Engineer: The target is a nucleotidyltransferase domain-containing protein from Lactococcus.

Target sequence: MSVLSMKEIVEKIRPIIKEYQIPEVWIFGSYARNEASENSDIDLVVNSSDIDDYAFLFDLEEKIEKVLNRSVDIIEEETLYNKRTPQRERFNTSVRNEMFKLI

Starting nanobody, numbered sequentially along its chain: EVQLVESGGGLVQAGGSLGLSCSASGLIFRLYAMGWYRQAPGKQREFVARIYPSGSTFYADTVKGRFTISRDNAKNTVYLQMNSLKPEDTAVYYCSSYLPPGERYWGQGTLVTVSS

Folding the sequences together gives this model.
């Protein structure tokens, strides 16, 4: 119901991050901009060089959503450097400029 | 080209029910997580419900127990059954699709108006 604090997010996701062997996690979007409301998504970037399986990413996302009780969107860090289109590059640049490390 | 087309919106009395559907094309539907978001006038878009390829679902607290998301992979269609509707459910409802690490796709939206 309320906006989660960064401390609460870290505490709740750390066991899952360890289980999935994710070395780094960043946050972006409204939470990173301090503009979140009670209905805001939690937008995360993860660094996982061993993940080529979208089922793994869906499973990770589901676990984090359950523990936070908030909608979670997860993107892989490497996609932030994929320059497929000008629109994608604008999105990637925006995320890189605002994201900050949680783990 | 991915296209998501919502239908089923309309005017309904408070306490009533309404079913939305979203037809998807240009994607391998069974691999995507599908979802619904909504945006009321003057407000930010908010999450409503999501259904994963596994069939697992997740709902916003404001709709739990009243809304049900489901999918029919044979018809490339995701549904949102809305029961016990309230005036605060009035919004444009958007279908979404997502398959990591790819991009998220959006429909054009369907208006739901709940009158008191």
């Amino acid at each position: 119901m309320s906006v989660l604090s960064m401390k609460e997010i870290v505490e709740k996701i750390r066991p899952i991050i360890k289980e999935y062997q994710i070395p780094e996690v960043w946050i972006f979007g409204s939470y990173a901009r301090n503009e979140a409301s009670e209905n805001s998504d939690i937008d995360l970037v993860v660094n996982s060089s061993d993940i080529d399986d979208y089922a793994f990413l869906f499973d990770l996302e589901e676990k984090i959503e359950k523990v936070l009780n908030r909608s979670v969107d997860i993107i892989e860090e490497e996609t932030l450097y994929n320059k497929r289109t000008p629109q994608r590059e604008r999105f990637n640049t925006s995320v890189r400029n605002e994201m900050f490390k949680l783990i | 080209e991915v296209q998501l087309v919502e239908s089923g919106g309309g005017l309904v009395q408070a306490g009533g029910s309404l079913g939305l559907s979203c037809s998807a094309s240009g994607l391998i539907f069974r691999l995507y997580a599908m979802g619904w978001y909504r945006q009321a006038p003057g407000k930010q878009r908010e999450f409503v419900a999501r259904i994963y390829p596994s069939g697992s679902t997740f709902y916003a607290d404001t709709v739990k127990g009243r809304f049900t998301i489901s999918r029919d992979n044979a018809k490339n269609t995701v549904y949102l059954q809305m029961n016990s509707l309230k005036p605060e459910d009035t919004a444009v409802y958007y279908c979404s699709s997502y398959l990591p690490p790819g991009e998220r796709y959006w429909g054009q939206g369907t208006l739901v108006t709940v009158s008191s």

Analyst: All structures and effects on binding here come from a model, and none has been measured.

Engineer: What happens with the binder's Tyr32 to Phe, in CDR1?

Analyst: It is predicted to be harmless, scoring about level with the starting design. Tyr32 has no consistent contact with the target, and Phe only grazes the target's Phe58, so the missing hydroxyl probably has no job at the interface. The starting design remains the reference, the best so far against which each mutant is compared.

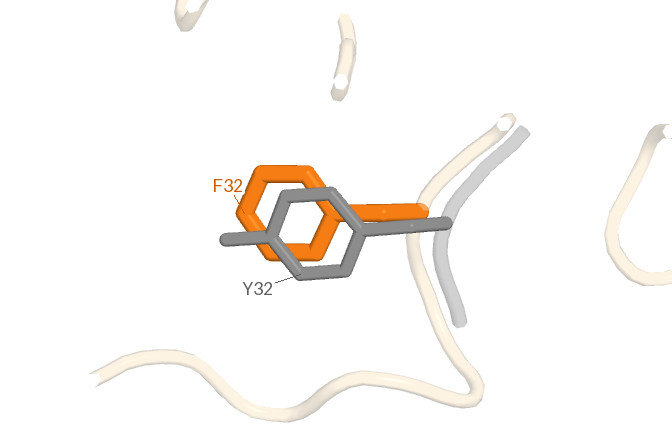
Binder Tyr32 to Phe, with the old side chain gray and the new one orange; target residues, blue in close-ups, are too distant to appear here. Only one of the repeated predictions is pictured each time, with dashes for its possible hydrogen bonds; the description keeps to bonds found in a majority of the models.

Engineer: And Arg50 to Val, in the binder's CDR2?

Analyst: Computed binding goes down sharply. Arg50 forms salt bridges with the target's Glu61, Glu65 and Asp73 and a hydrogen bond to its Ser71. Val is short and uncharged, so it presumably leaves this acidic patch without a partner. The model finds no convincing way to dock the mutant, and Arg stays.

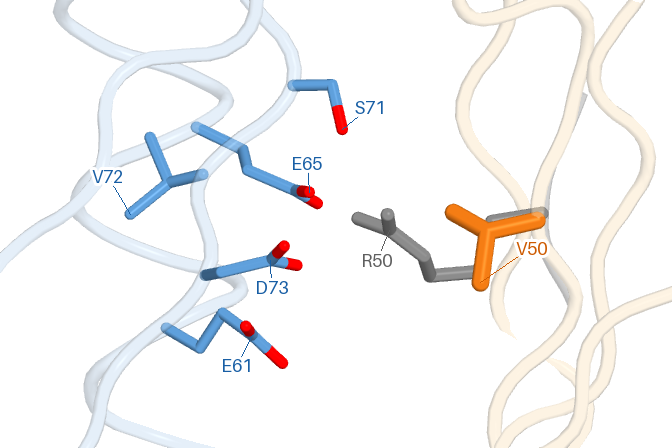
Binder Arg50 to Val, beside target Glu61, Glu65, Ser71 and Asp73.

Engineer: The binder has its own Phe58, also in CDR2. How does Phe58 to Leu do?

Analyst: It comes out far behind in the prediction. The binder's ring lies against the target's Glu65, Asn69, Arg70 and Ser71, whereas the Leu mutant has no reliable placement. Even polar residues offer backbone and side-chain carbons to pack on, and a flat ring may cover them better than Leu can.

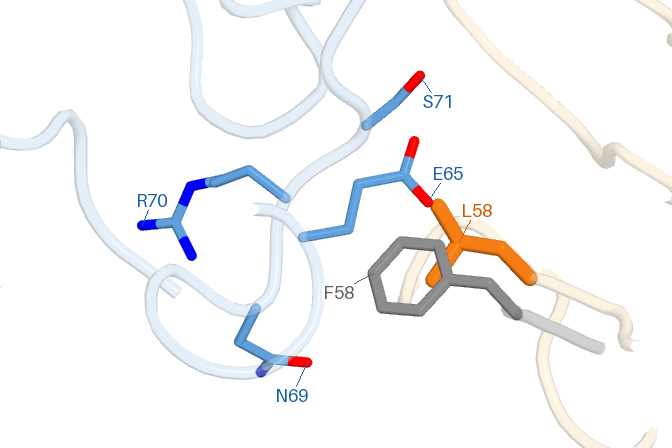
Binder Phe58 to Leu, with target Glu65, Asn69, Arg70 and Ser71.

Engineer: What about Phe58 to Ile at the same binder position?

Analyst: That scores far below the reference too, with an uncertain binding mode. Ile is hydrophobic like Leu but branches closer to the backbone. Neither shape substitutes for the ring against the target's Glu65 and the loop after it, suggesting that hydrophobicity alone is insufficient.

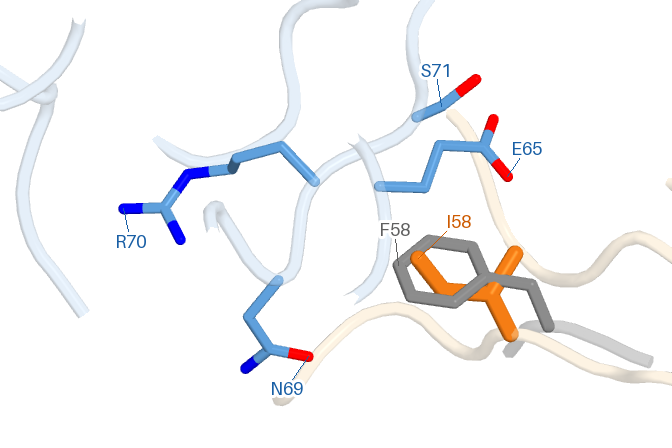
Binder Phe58 to Ile, with target Glu65, Asn69, Arg70 and Ser71.

Engineer: Back in the binder's CDR1, what does Leu31 to Phe do?

Analyst: Computed binding stays about the same. Leu31 just brushes the target's Phe58, while the new ring rests against the target's Tyr54. Aromatic rings often pair well, but this contact brings no clear gain, so the reference keeps Leu.

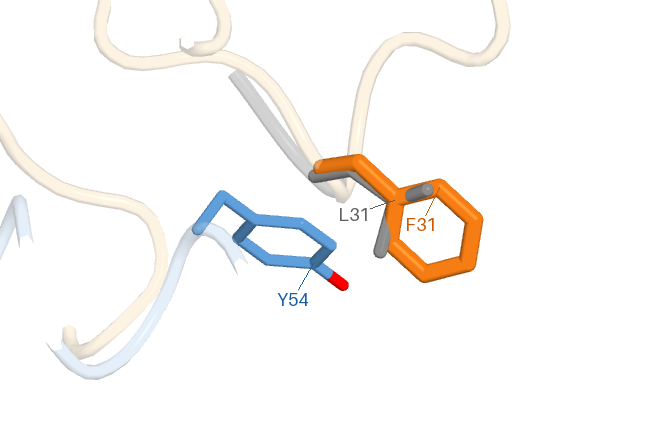
Binder Leu31 to Phe, near target Tyr54.

Engineer: And Leu31 to Ile?

Analyst: This substitution is predicted to be harmless, and it isn't carried forward. Ile also settles against the target's Tyr54. With Leu, Phe and Ile performing alike, the position seems to accept various hydrophobic shapes without contributing much.

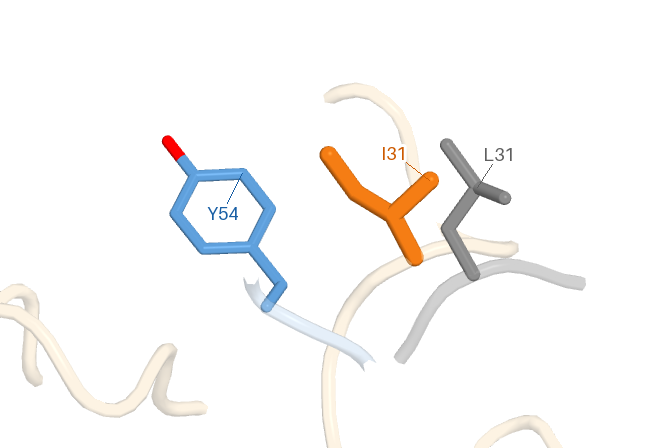
Binder Leu31 to Ile, near target Tyr54.

Engineer: How does Tyr52 to His fare, in the binder's CDR2?

Analyst: The prediction puts it far behind. Tyr52 lies along a target helix, packing against Phe58, Glu61 and Glu62 and hydrogen bonding to Glu61 and Glu65. His is aromatic and can donate hydrogen bonds, but it is shorter and may not reach those carboxylates. The mutant cannot be docked with any certainty.

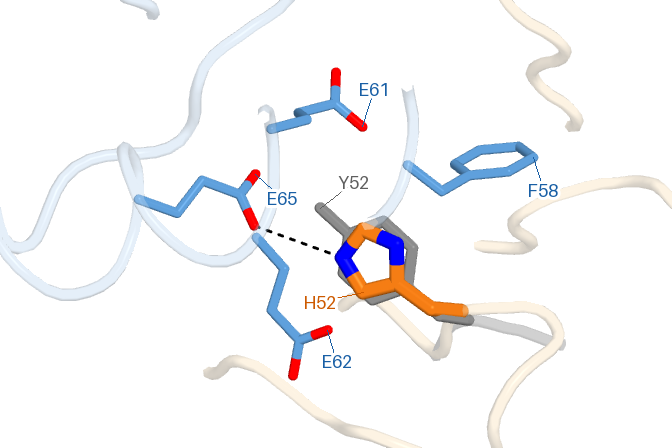
Binder Tyr52 to His, with target Phe58, Glu61, Glu62 and Glu65.

Engineer: What if the binder's Tyr52 goes to Glu?

Analyst: That is predicted to be very harmful, and no dependable complex emerges. Glu lacks both the ring and the hydroxyl donor. It would also put a negative charge among the target's Glu61, Glu62 and Glu65, which could add repulsion to the loss of contacts.

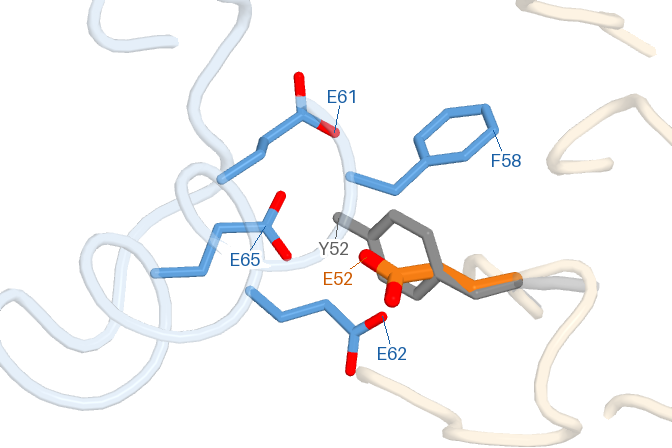
Binder Tyr52 to Glu, overlaid on the reference pose, with target Phe58, Glu61, Glu62 and Glu65.

Engineer: Nearby in the same binder loop, what about Ser54 to Pro?

Analyst: Computed binding falls steeply, and the mutant's placement is unresolved. Ser54 only skims the target's Glu62, so its contacts don't explain the drop. Pro restricts the backbone and removes an amide hydrogen, which might distort the turn that positions the binder's Tyr52, Pro53 and Ser56.

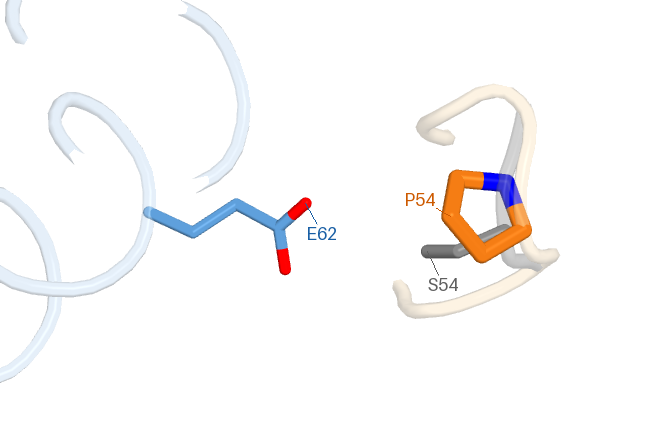
Binder Ser54 to Pro, overlaid on the reference pose, near target Glu62.

Engineer: What does Ala33 to Phe do in the binder's CDR1?

Analyst: It scores well below the reference, a large loss. The methyl group of Ala33 already sits against the target's Phe58. A whole ring probably has no room there, though without a trustworthy pose for the mutant, crowding is only an inference.

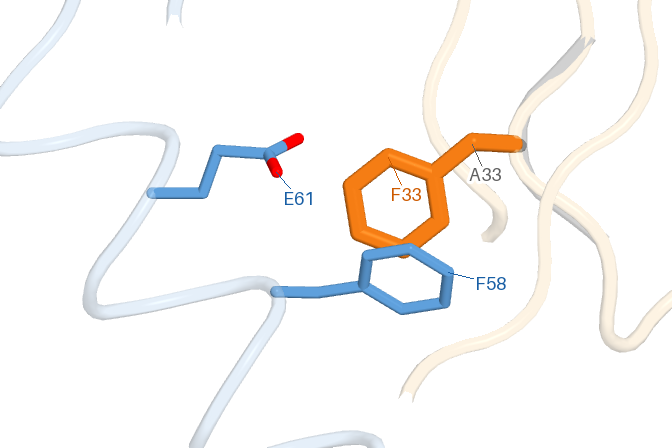
Binder Ala33 to Phe, overlaid on the reference pose, with target Phe58 and Glu61.

Engineer: How about the binder's Tyr52 to Val?

Analyst: Val comes out a long way behind in the prediction, without a settled binding mode. It adds no charge, so repulsion cannot be the whole story at this position. It is probably too short to cover the target's helix, and its side chain cannot hydrogen bond to Glu61 or Glu65 there.

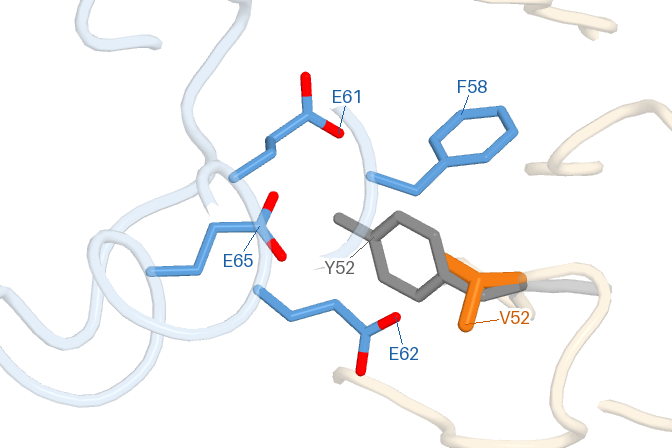
Binder Tyr52 to Val, overlaid on the reference pose, with target Phe58, Glu61, Glu62 and Glu65.

Engineer: And the binder's Phe58 to Asn?

Analyst: Computed binding goes down heavily, and the docking is again unreliable. A polar amide might seem suited to the target's Glu65, Asn69, Arg70 and Ser71, but it offers much less packing surface. Taken with Leu and Ile, this points to a need for the broad face of the ring.

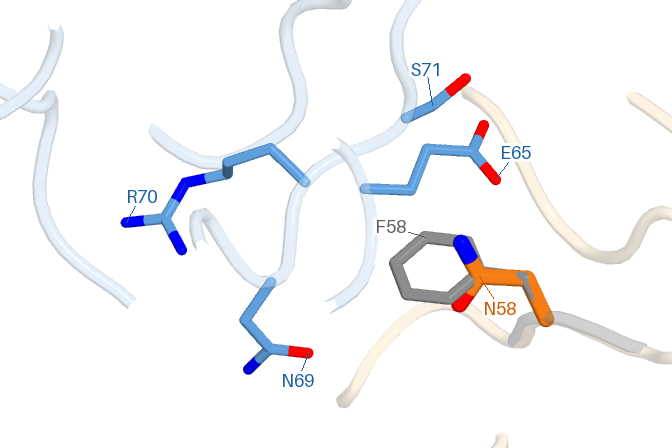
Binder Phe58 to Asn, overlaid on the reference pose, with target Glu65, Asn69, Arg70 and Ser71.

Engineer: What happens with the binder's Tyr52 to Phe?

Analyst: It is predicted to be severely harmful, leaving no credible pose. Phe keeps the ring and removes only the hydroxyl, so this mutant isolates that group and implicates its hydrogen bonds to the target's Glu61 and Glu65. The same substitution makes no real difference at binder position 32, where the hydroxyl has no target partner.

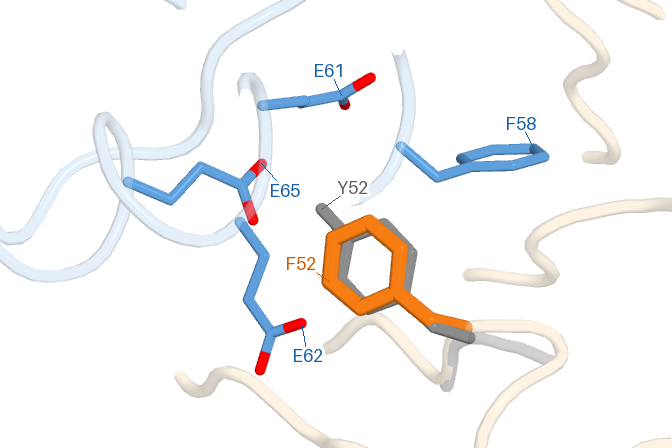
Binder Tyr52 to Phe, with target Phe58, Glu61, Glu62 and Glu65.

Engineer: In the binder's CDR3, what does Tyr98 to Arg do?

Analyst: It comes out far ahead in the prediction. Tyr98 packs against the target's Phe58 and hydrogen bonds to the backbone of its Ile74. Arg instead makes salt bridges with the target's Glu61 and Asp73 and also lies against Asp73. Nearby, the binder's Pro101 gains a backbone hydrogen bond to target Arg88, while the binder's Leu99 loses contact with target Phe58. A long, positive side chain in the acidic patch apparently outweighs the lost packing. This mutant becomes the reference.

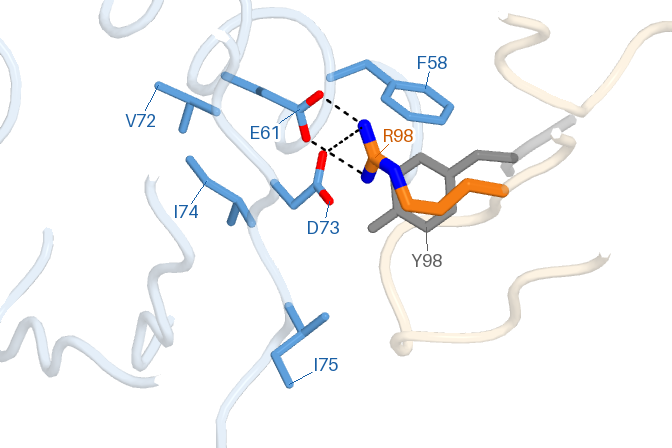
Binder Tyr98 to Arg, with target Phe58, Glu61, Asp73 and Ile74.

Engineer: With Arg98 in place, how does Pro100 to Glu do in that loop?

Analyst: It is predicted to be helpful, a clear but smaller gain. Pro100 rests on the target's Tyr54, Leu57 and Phe58. Glu keeps the Tyr54 contact, gives up the others, packs against the target's Ile75 and forms a salt bridge with its Arg88.

The neighbors adjust too. The binder's Arg98 trades its packing on target Asp73 for a hydrogen bond to the backbone of target Val72. The binder's Pro101 gains contact with target Phe28 and Asp73, losing its contact with Tyr54 and its backbone hydrogen bond to Thr79. The benefit could come from the charge pair, the resettled loop or both. The reference now carries Arg98 and Glu100.

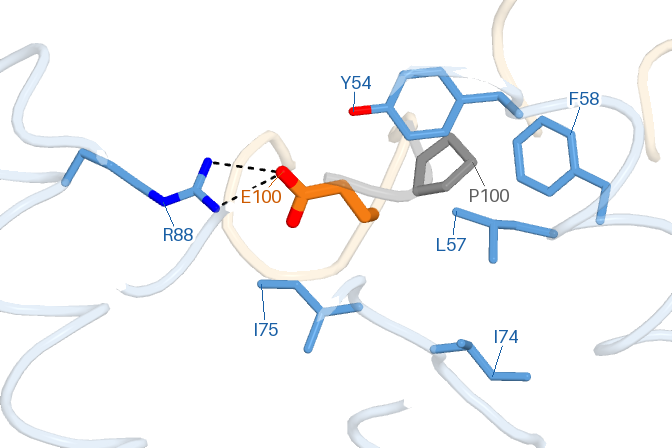
Binder Pro100 to Glu, with target Tyr54, Leu57, Phe58, Ile75 and Arg88.

Engineer: What about Glu103 to Tyr, further along the binder's CDR3?

Analyst: That mutant scores far below the new reference. Glu103 forms a salt bridge with the target's Arg88 in the starting design, but by now only grazes it. Tyr packs against Arg88, and the binder's Pro101 regains target Tyr54. However, the binder's Arg98 loses its hydrogen bond to target Val72, its Glu100 leaves target Ile75, and its Tyr37 stops packing on target Asp41. The ring may unsettle the surrounding interface, or the negative charge may still be useful near Arg88. Glu103 stays.

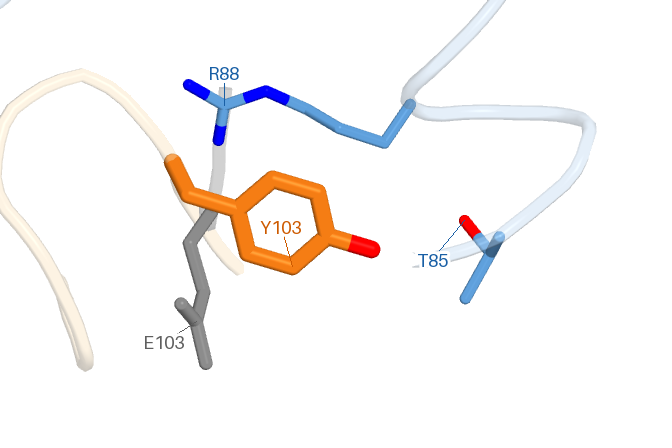
Binder Glu103 to Tyr, with target Thr85 and Arg88.

Engineer: And the binder's Tyr52 to Thr?

Analyst: Computed binding drops a long way, and the model cannot place the mutant reliably. Thr has a hydroxyl, but so near the backbone that it probably cannot reach the target's Glu61 and Glu65. All the replacements here fit the idea that the site needs a donor held at the far end of a ring, as in Tyr.

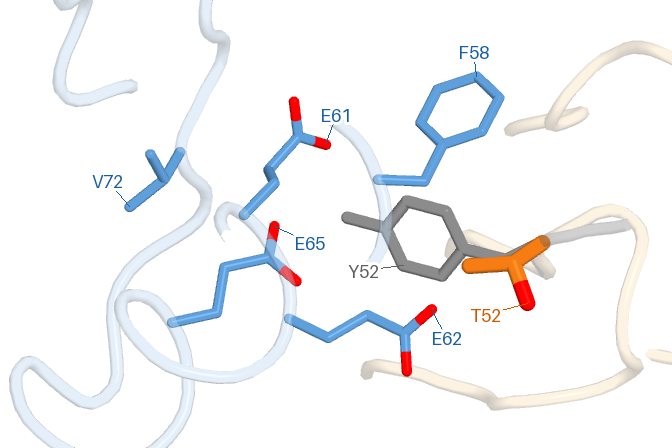
Binder Tyr52 to Thr, overlaid on the reference pose, with target Phe58, Glu61, Glu62 and Glu65.

Engineer: Which design is best overall?

Analyst: The one combining Tyr98 to Arg and Pro100 to Glu. It scores far above the starting design, and its interface is predicted with confidence.

Its sequence is: EVQLVESGGGLVQAGGSLGLSCSASGLIFRLYAMGWYRQAPGKQREFVARIYPSGSTFYADTVKGRFTISRDNAKNTVYLQMNSLKPEDTAVYYCSSRLEPGERYWGQGTLVTVSS

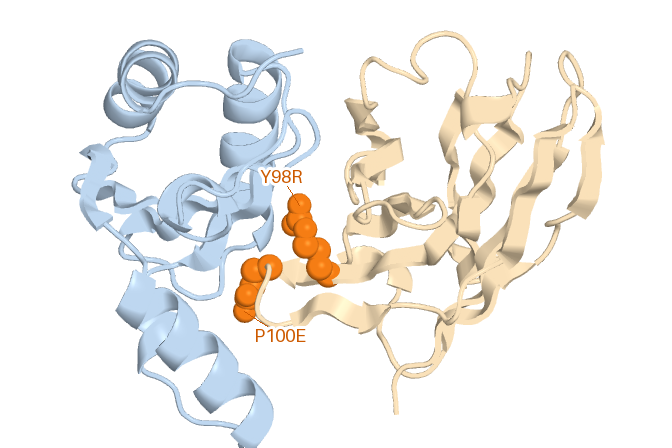
The final complex, with the target pale blue, the binder pale orange and the substituted side chains, Arg98 and Glu100, as orange spheres.

Engineer: So what does this target want from a binder?

Analyst: The predictions favor positive charge facing the target's acidic patch of Glu61, Glu65 and Asp73, supplied by the binder's Arg50 and Arg98. The binder's Arg104 also pairs with Asp73, though it is untested. Negative charge is favored at binder position 100, where Glu reaches the target's Arg88 and packs against its Tyr54 and Ile75.

They also favor two aromatic residues in CDR2: Tyr52, with its hydroxyl directed at the target's glutamates, and Phe58, lying against the target's Glu65 and its loop from Asn69 to Ser71. The binder's framework residues Tyr37, Glu46, Phe47, Asp61 and Lys64 make further contacts, as does Pro101, but no mutant tests their importance. Binder positions 31 and 32 tolerate the hydrophobic substitutions tried, without benefit.

On these predictions, a binder should avoid losing Arg50, shrinking either CDR2 aromatic or removing the Tyr52 hydroxyl. It should also avoid a bulky residue at position 33, Pro at 54 and Tyr at 103.